# Editing a nanobody against acylphosphatase

Target, acylphosphatase from a Thermoanaerobaculia bacterium: MKTMSYRVTGRVQGVGFRAYVVRLARECGVVGWVRNDPDGTLAAEATGTDAALLSFAAGLRMGPPGAWVETLDAFVLNEVARSPRTDFAVED

Starting nanobody (both chains are numbered sequentially): EVQLVESGGGLVQAGESLRLSCAASGSTSGIKFMGWYRQPPGKQREGVAAISSKGSTFYAESVKGRFAISKANAKNTVYLQMNSLRPEDTAVYYCKVAEGLLSYWGQGTQVTVSS

This is the structural model for those sequences.
């Protein structure tokens, strides 16, 4: 299990992206959060297995149909993680 | 590397149907998401539909109920069934796949819907 930090740029706010990410996280089996940032980007953290995190990243790279993902940056926050979270939620 | 080839575009009348195909080749085992985008004349490219490796589907509101995305896992192929076509569906349609942080695009196929 590890925790990843993500930043998504492009047309990613006001397009249903946060709701999409919650659904994506449930499908992939990751826990964490997503939020819109004031600079127009979308930020997320996810904790899961390597396989779950790869699927989650692919879903972020795709984005919901109303969005346009220009870049997706990902960083490891913790190589060996136990998340205190049991869900995936929008946080603002 | 992943290479994508779209097919099935063409000129049709409003109300008719088309089926687009996108065949993926190369190192395809890591593909986790597949989808379709379109670029209408003079507009930005926009998402149309997507399907996850587990079969969950996502649609733009403008095509919901008219378009259906599906895949054939054994063939690494994604399809877009486009029913009840309208002139505003006229666009170049692009296939996209995502493999973790990486994504790949097809060259596009033209769909033209005349009234």

All structures and binding effects here are computational predictions that experiments would have to confirm.

## Y59S + G100K

Y59S + G100K sharply reduces predicted binding relative to the starting design, which remains the template for further edits. There, Y59 in CDR2 only grazes target P65, while G100 in CDR3 forms a backbone-to-backbone hydrogen bond with target A58. The variant cannot be placed reliably on the target. Lysine may crowd a close approach that glycine allows, although the pair leaves the cause open.

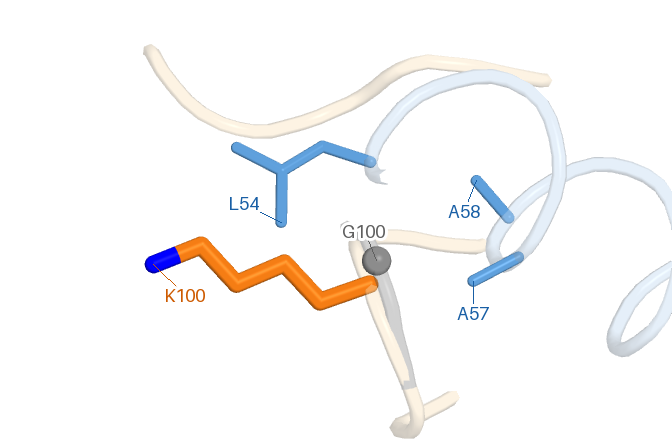
G100K near target L54, A57 and A58, with the old side chain in gray, the new one in orange and target residues in blue. Throughout, dashed lines are the polar contacts of just the one model drawn; only those that persist from model to model count as bonds in the text.

## F33I + S103E

Predicted binding improves with F33I + S103E, and this variant becomes the template. In CDR1, isoleucine keeps the phenylalanine's contacts with target A58, G59 and M62 but no longer reaches L24. In CDR3, the hydrogen bond from S103 to target R61 becomes a salt bridge, with E103 also lying against the arginine. Charge pairing is a plausible source of the gain, but a compact hydrophobe may also suit this helix surface.

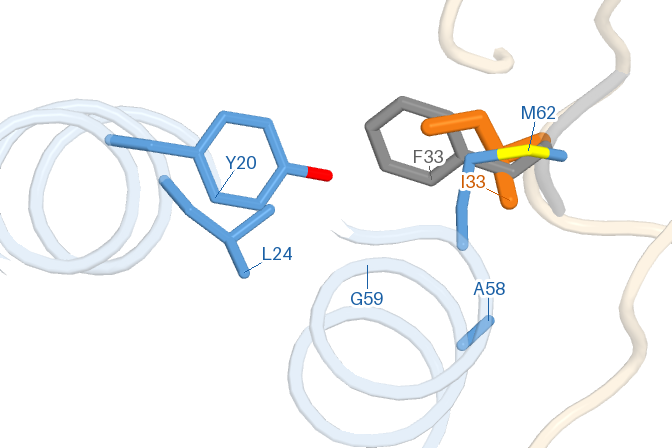
F33I beside target L24, A58, G59 and M62.

## F58Q

F58Q is predicted to weaken binding and is not kept. The F58 ring in CDR2 rests against target Y20, R23 and P65, whereas glutamine retains only Y20. The neighboring binder residue T57 also loses its backbone hydrogen bond to target R23. A broad, nonpolar ring seems to cover this patch better than a flexible polar side chain.

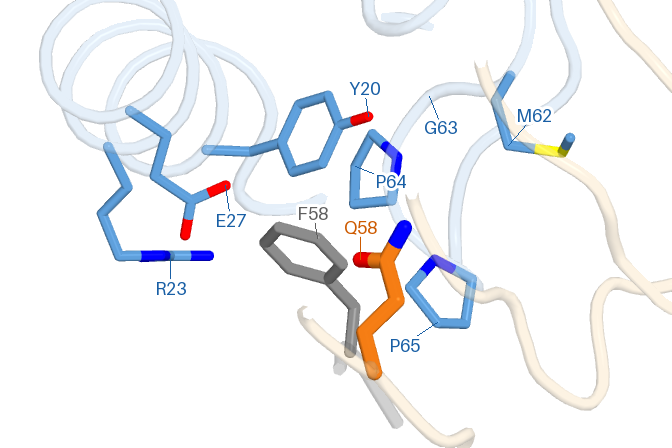
F58Q near target Y20, R23 and P65.

## I33F + G100E

I33F + G100E is far inferior by the score, so the template stands. The restored phenylalanine regains target L24. E100 touches target L54 but lacks the glycine's backbone bond to A58, and binder L101 loses target A74. Trading a hydrogen bond for a charge beside a leucine is probably costly, though the reversal at position 33 may contribute.

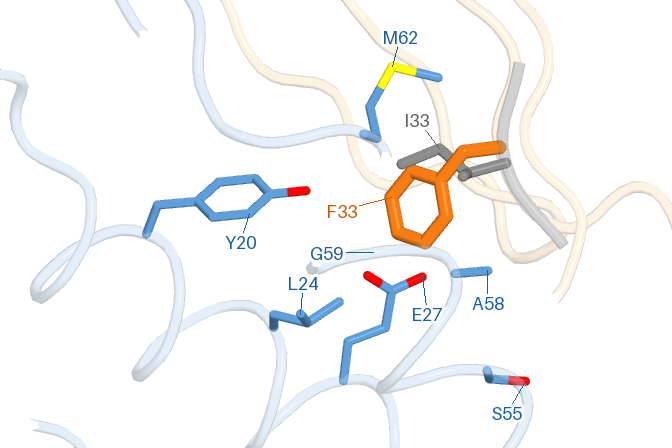
I33F beside target L24, A58, G59 and M62.

## S52K + G100Y

With S52K + G100Y, predicted binding falls steeply and the template is retained. S52 in CDR2 had hydrogen-bonded to target E27, and G100 to the backbone of target A58. The model finds no dependable binding arrangement for the variant. Lysine might seem a natural partner for E27, but both replacements are much larger than the originals, and either could obstruct the fit.

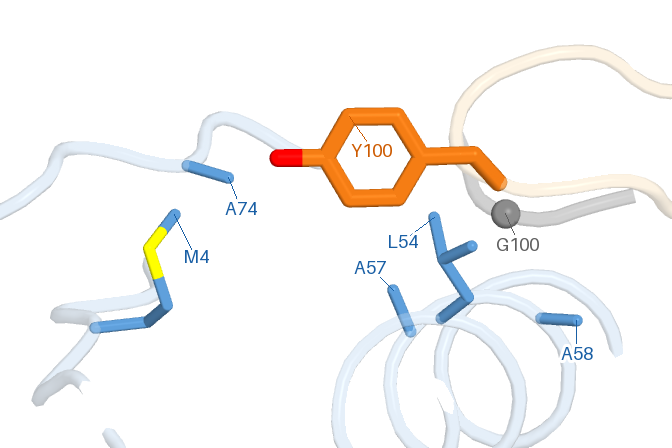
G100Y near target L54, A57, A58 and A74.

## G35P

G35P alone greatly reduces predicted binding and is discarded. G35, at the end of CDR1, makes only marginal contact with target M62, yet proline here leaves the complex without a credible pose. So slight a contact cannot explain this. Proline restricts the backbone and removes its amide hydrogen, which may distort the strand supporting the binding face.

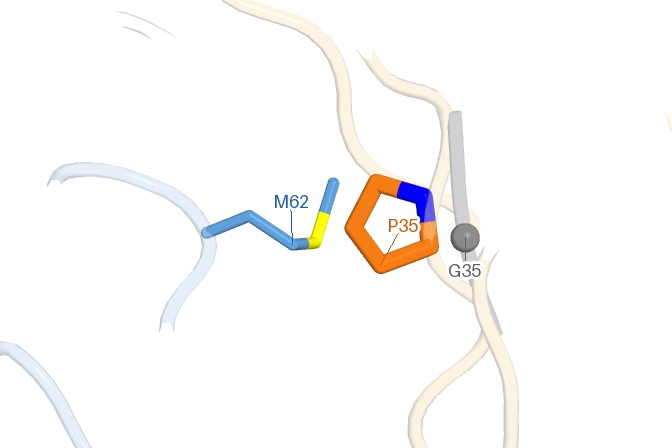
G35P near target M62, with the variant laid onto the earlier design's pose.

## K54G + F58H

K54G + F58H is predicted to weaken binding severely, and neither edit is carried forward. K54 in CDR2 lies against target E27 and hydrogen-bonds to its backbone, while glycine makes no lasting contact. H58 keeps target Y20 and P65 but loses R23, and the bond from binder T57 to R23 disappears too. The combined effect is probably a looser hold by CDR2 on this helix.

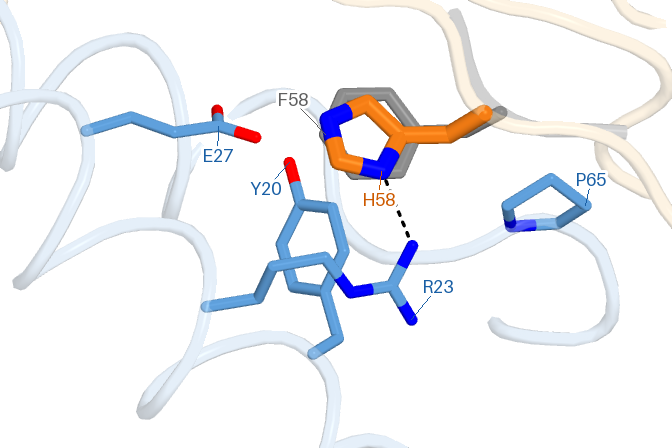
F58H near target Y20, R23, E27 and P65.

## M34L + L101D

Predicted binding is much reduced by M34L + L101D, so both are dropped. Position 34 in CDR1 only brushes target M62 with either side chain. In CDR3, L101 had nestled against target L72 and A74, but aspartate merely skims R61 and L72. Binder A98 gains contact with target M62. A charge likely suits the nonpolar patch poorly, although M34L could also disturb the nanobody's core.

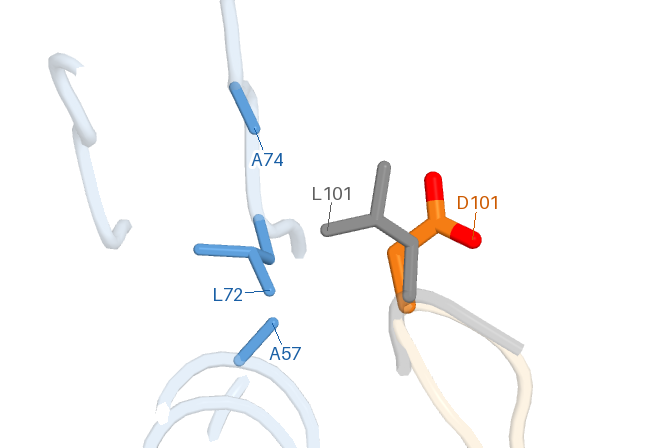
L101D near target A57, L72 and A74.

## S52K + V97W

S52K + V97W scores far below the template and is set aside. Previously, S52 bonded to target E27, and V97 in CDR3 was only just in reach of target M62. The variant's position on the target is now uncertain. This is the second such result with K52, but its partner edit is bulky both times, so lysine cannot be singled out.

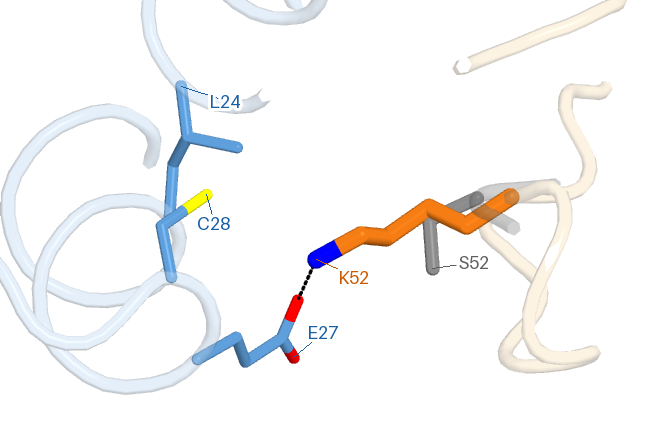
S52K beside target L24, E27 and C28.

## K96R + G100K

K96R + G100K causes a large drop in predicted binding and leaves the template in place. K96 in CDR3 had hydrogen-bonded to the backbone of target R61 and contacted M62, while G100 bonded to target A58. No trustworthy complex emerges. Arginine preserves the charge but needs more room. Every replacement of G100 so far accompanies a large loss, suggesting a need for glycine, though none is tested alone.

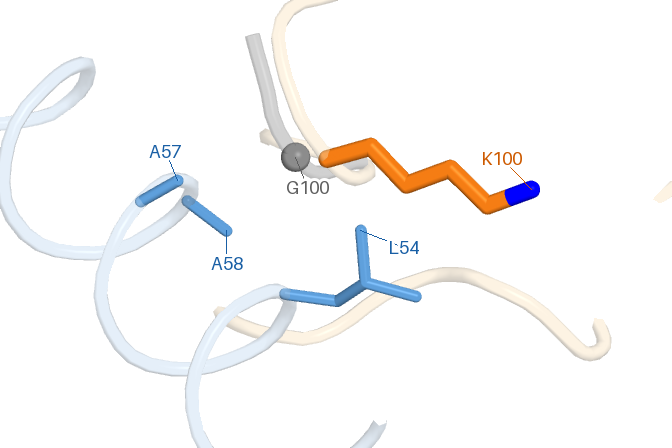
G100K near target L54, A57 and A58.

## Y59V + K96G

Y59V + K96G is strongly inferior by the score and is not adopted. Position 59 stays at the fringe of target P65. G96 loses the lysine's bond to target R61 and most of its contact with M62, and binder A98 loses R61 as well. New hydrogen bonds link binder Q44 and R45 to target R11, and binder G47 to target G66. These peripheral gains apparently cannot offset the losses at the central helix.

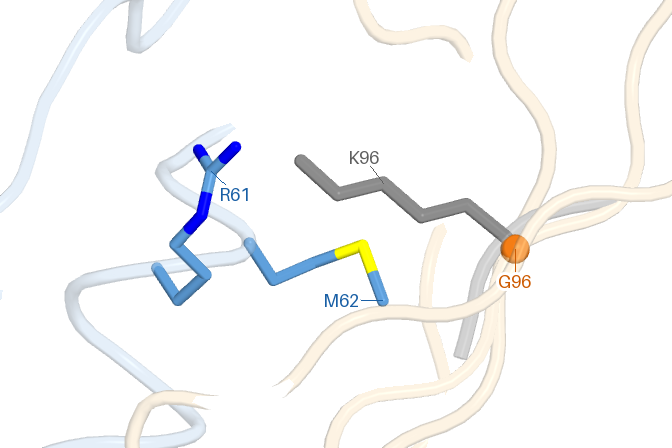
K96G beside target R61 and M62.

## S52I + A98V

S52I + A98V is predicted to strengthen binding and becomes the template. I52 exchanges the serine's hydrogen bond to target E27 for close contact with Y20, L24 and E27, while the backbones of binder K54 and S56 gain bonds to E27. In CDR3, V98 keeps the alanine's contacts with target A58 and R61 and adds M62.

There are costs: binder K96 loses its bond to target R61, L101 loses target A74, and E103 lies less snugly against R61. Modest additions of nonpolar bulk seem to outweigh these, though the two contributions cannot be separated.

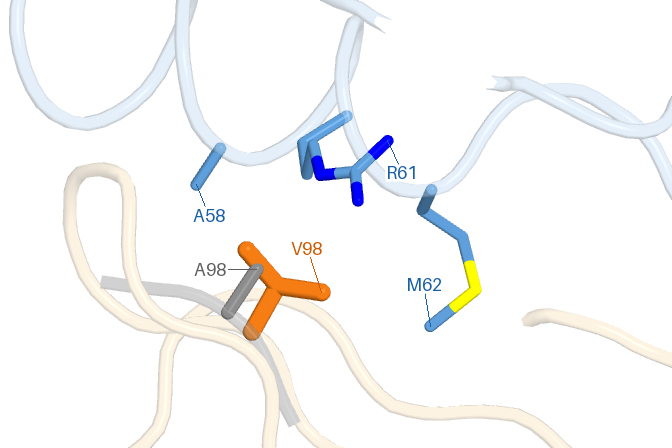
A98V beside target A58, R61 and M62.

## I52Y + V98I

Predicted binding declines sharply with I52Y + V98I, so I52 and V98 stay. Y52 hydrogen-bonds to target Y20 and touches L24 and G59, but leaves E27. I98 keeps target A58 and M62 but loses R61. Binder S56 trades its backbone bond to E27 for simple contact, K32 gains target A58, and K96 sits near the like charge of target R61. One or both larger side chains may overfill the available space.

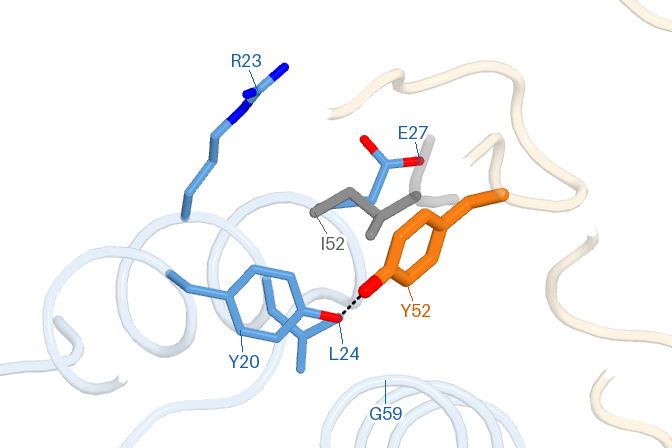
I52Y among target Y20, L24, E27 and G59.

## F58E

F58E reduces predicted binding, and the template keeps F58. Glutamate still touches target Y20 and P65 and forms a salt bridge with R23. However, binder I52 loses contact with target E27, and K54 and S56 lose their backbone bonds to it. The ring may help position the whole CDR2 loop, a role that an added charge pair does not replace.

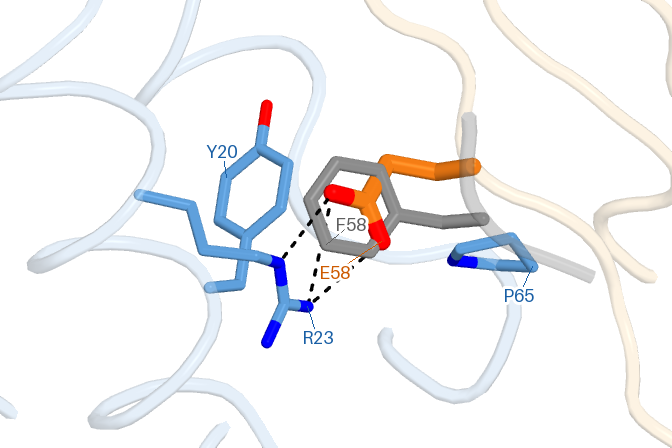
F58E near target Y20, R23 and P65.

## S53I

S53I is superior by the score and joins the template. In CDR2, serine had only light contact with target E27, C28 and S55. Isoleucine settles against C28 and S55, and its backbone hydrogen-bonds to E27. The gain belongs to this single edit, probably because the branched side chain fills spare room between two target helices and steadies the loop.

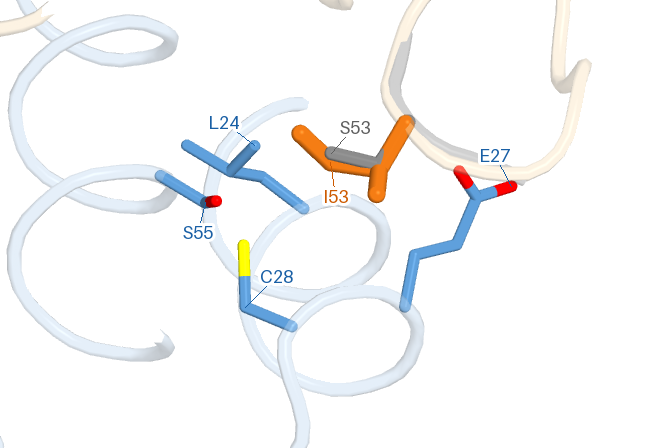
S53I beside target E27, C28 and S55.

## G35R + F58W

G35R + F58W is predicted to weaken binding greatly and is rejected. G35 had been at the edge of target M62, and F58 covered target Y20, R23 and P65. The variant has no well-defined docking position. Together with G35P, this hints that position 35 tolerates little besides glycine, but tryptophan may also be too large for its patch.

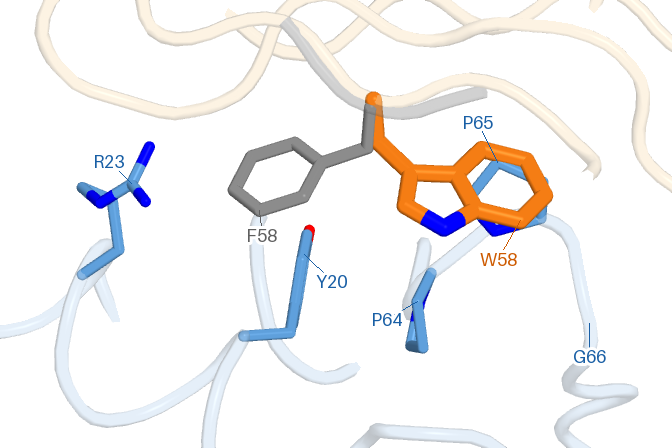
F58W near target Y20, R23 and P65, with the variant laid onto the earlier design's pose.

## K54Y + Y59I

With K54Y + Y59I, predicted binding is reduced and the template is kept. Y54 gives up the contact and backbone bond with target E27, instead touching C28 and S55 and hydrogen-bonding to S55. Position 59 still only grazes target P65. Binder K32 gains target L54, S55 and A58, but I33 loses target G59, I52 loses Y20 and I53 loses C28. The interface appears to shift at the isoleucines' expense.

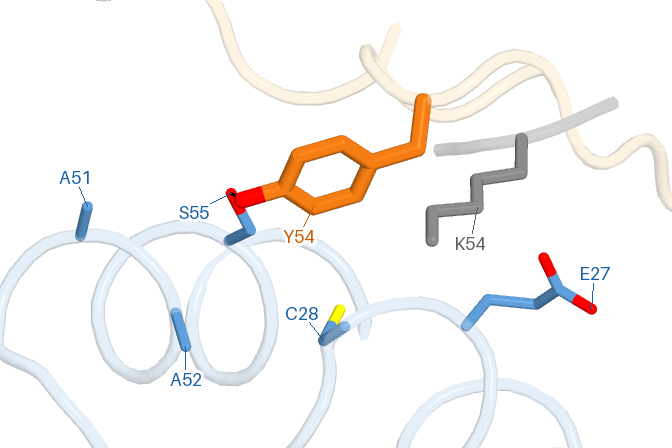
K54Y near target E27, C28 and S55.

## The resulting design

The best design carries F33I + S52I + S53I + A98V + S103E. Its predicted binding is greatly improved over the start, and its interface is modelled with confidence.

Final nanobody: EVQLVESGGGLVQAGESLRLSCAASGSTSGIKIMGWYRQPPGKQREGVAAIIIKGSTFYAESVKGRFAISKANAKNTVYLQMNSLRPEDTAVYYCKVVEGLLEYWGQGTQVTVSS

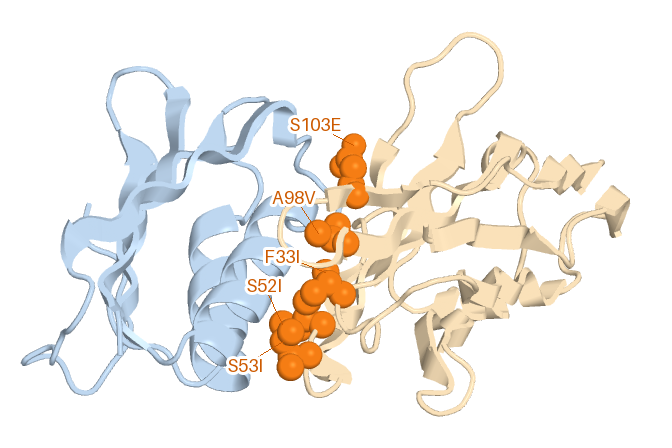
The whole final complex, with the target in pale blue, the binder in pale orange and side chains that differ from the start as orange spheres.

## What this target wants from a binder

The predictions favor medium-sized, branched hydrophobes against the target's two helices. Binder I33 and V98 cover the surface around target A58 and M62, I52 spans Y20, R23, L24 and E27, and I53 meets C28 and S55. Of these edits, only S53I is supported in isolation. Binder F58 is preferred over polar replacements at target Y20, R23 and P65.

The favored polar contacts are a salt bridge from binder E103 to target R61 and hydrogen bonds from binder residues 53, 54 and 56 to target E27. The framework completes the interface: Y37, R45 and W105 contact target W68, and G47 bonds to the backbone of target P65.

The predictions argue against proline at binder position 35. Less directly, since the edits come in pairs, they favor keeping G35, K54, K96, G100 and L101, and avoiding lysine or tyrosine at 52 and extra bulk at 97 or 98. Above all, they disfavor gaining a hydrogen bond or salt bridge at the cost of the existing fit against the helices.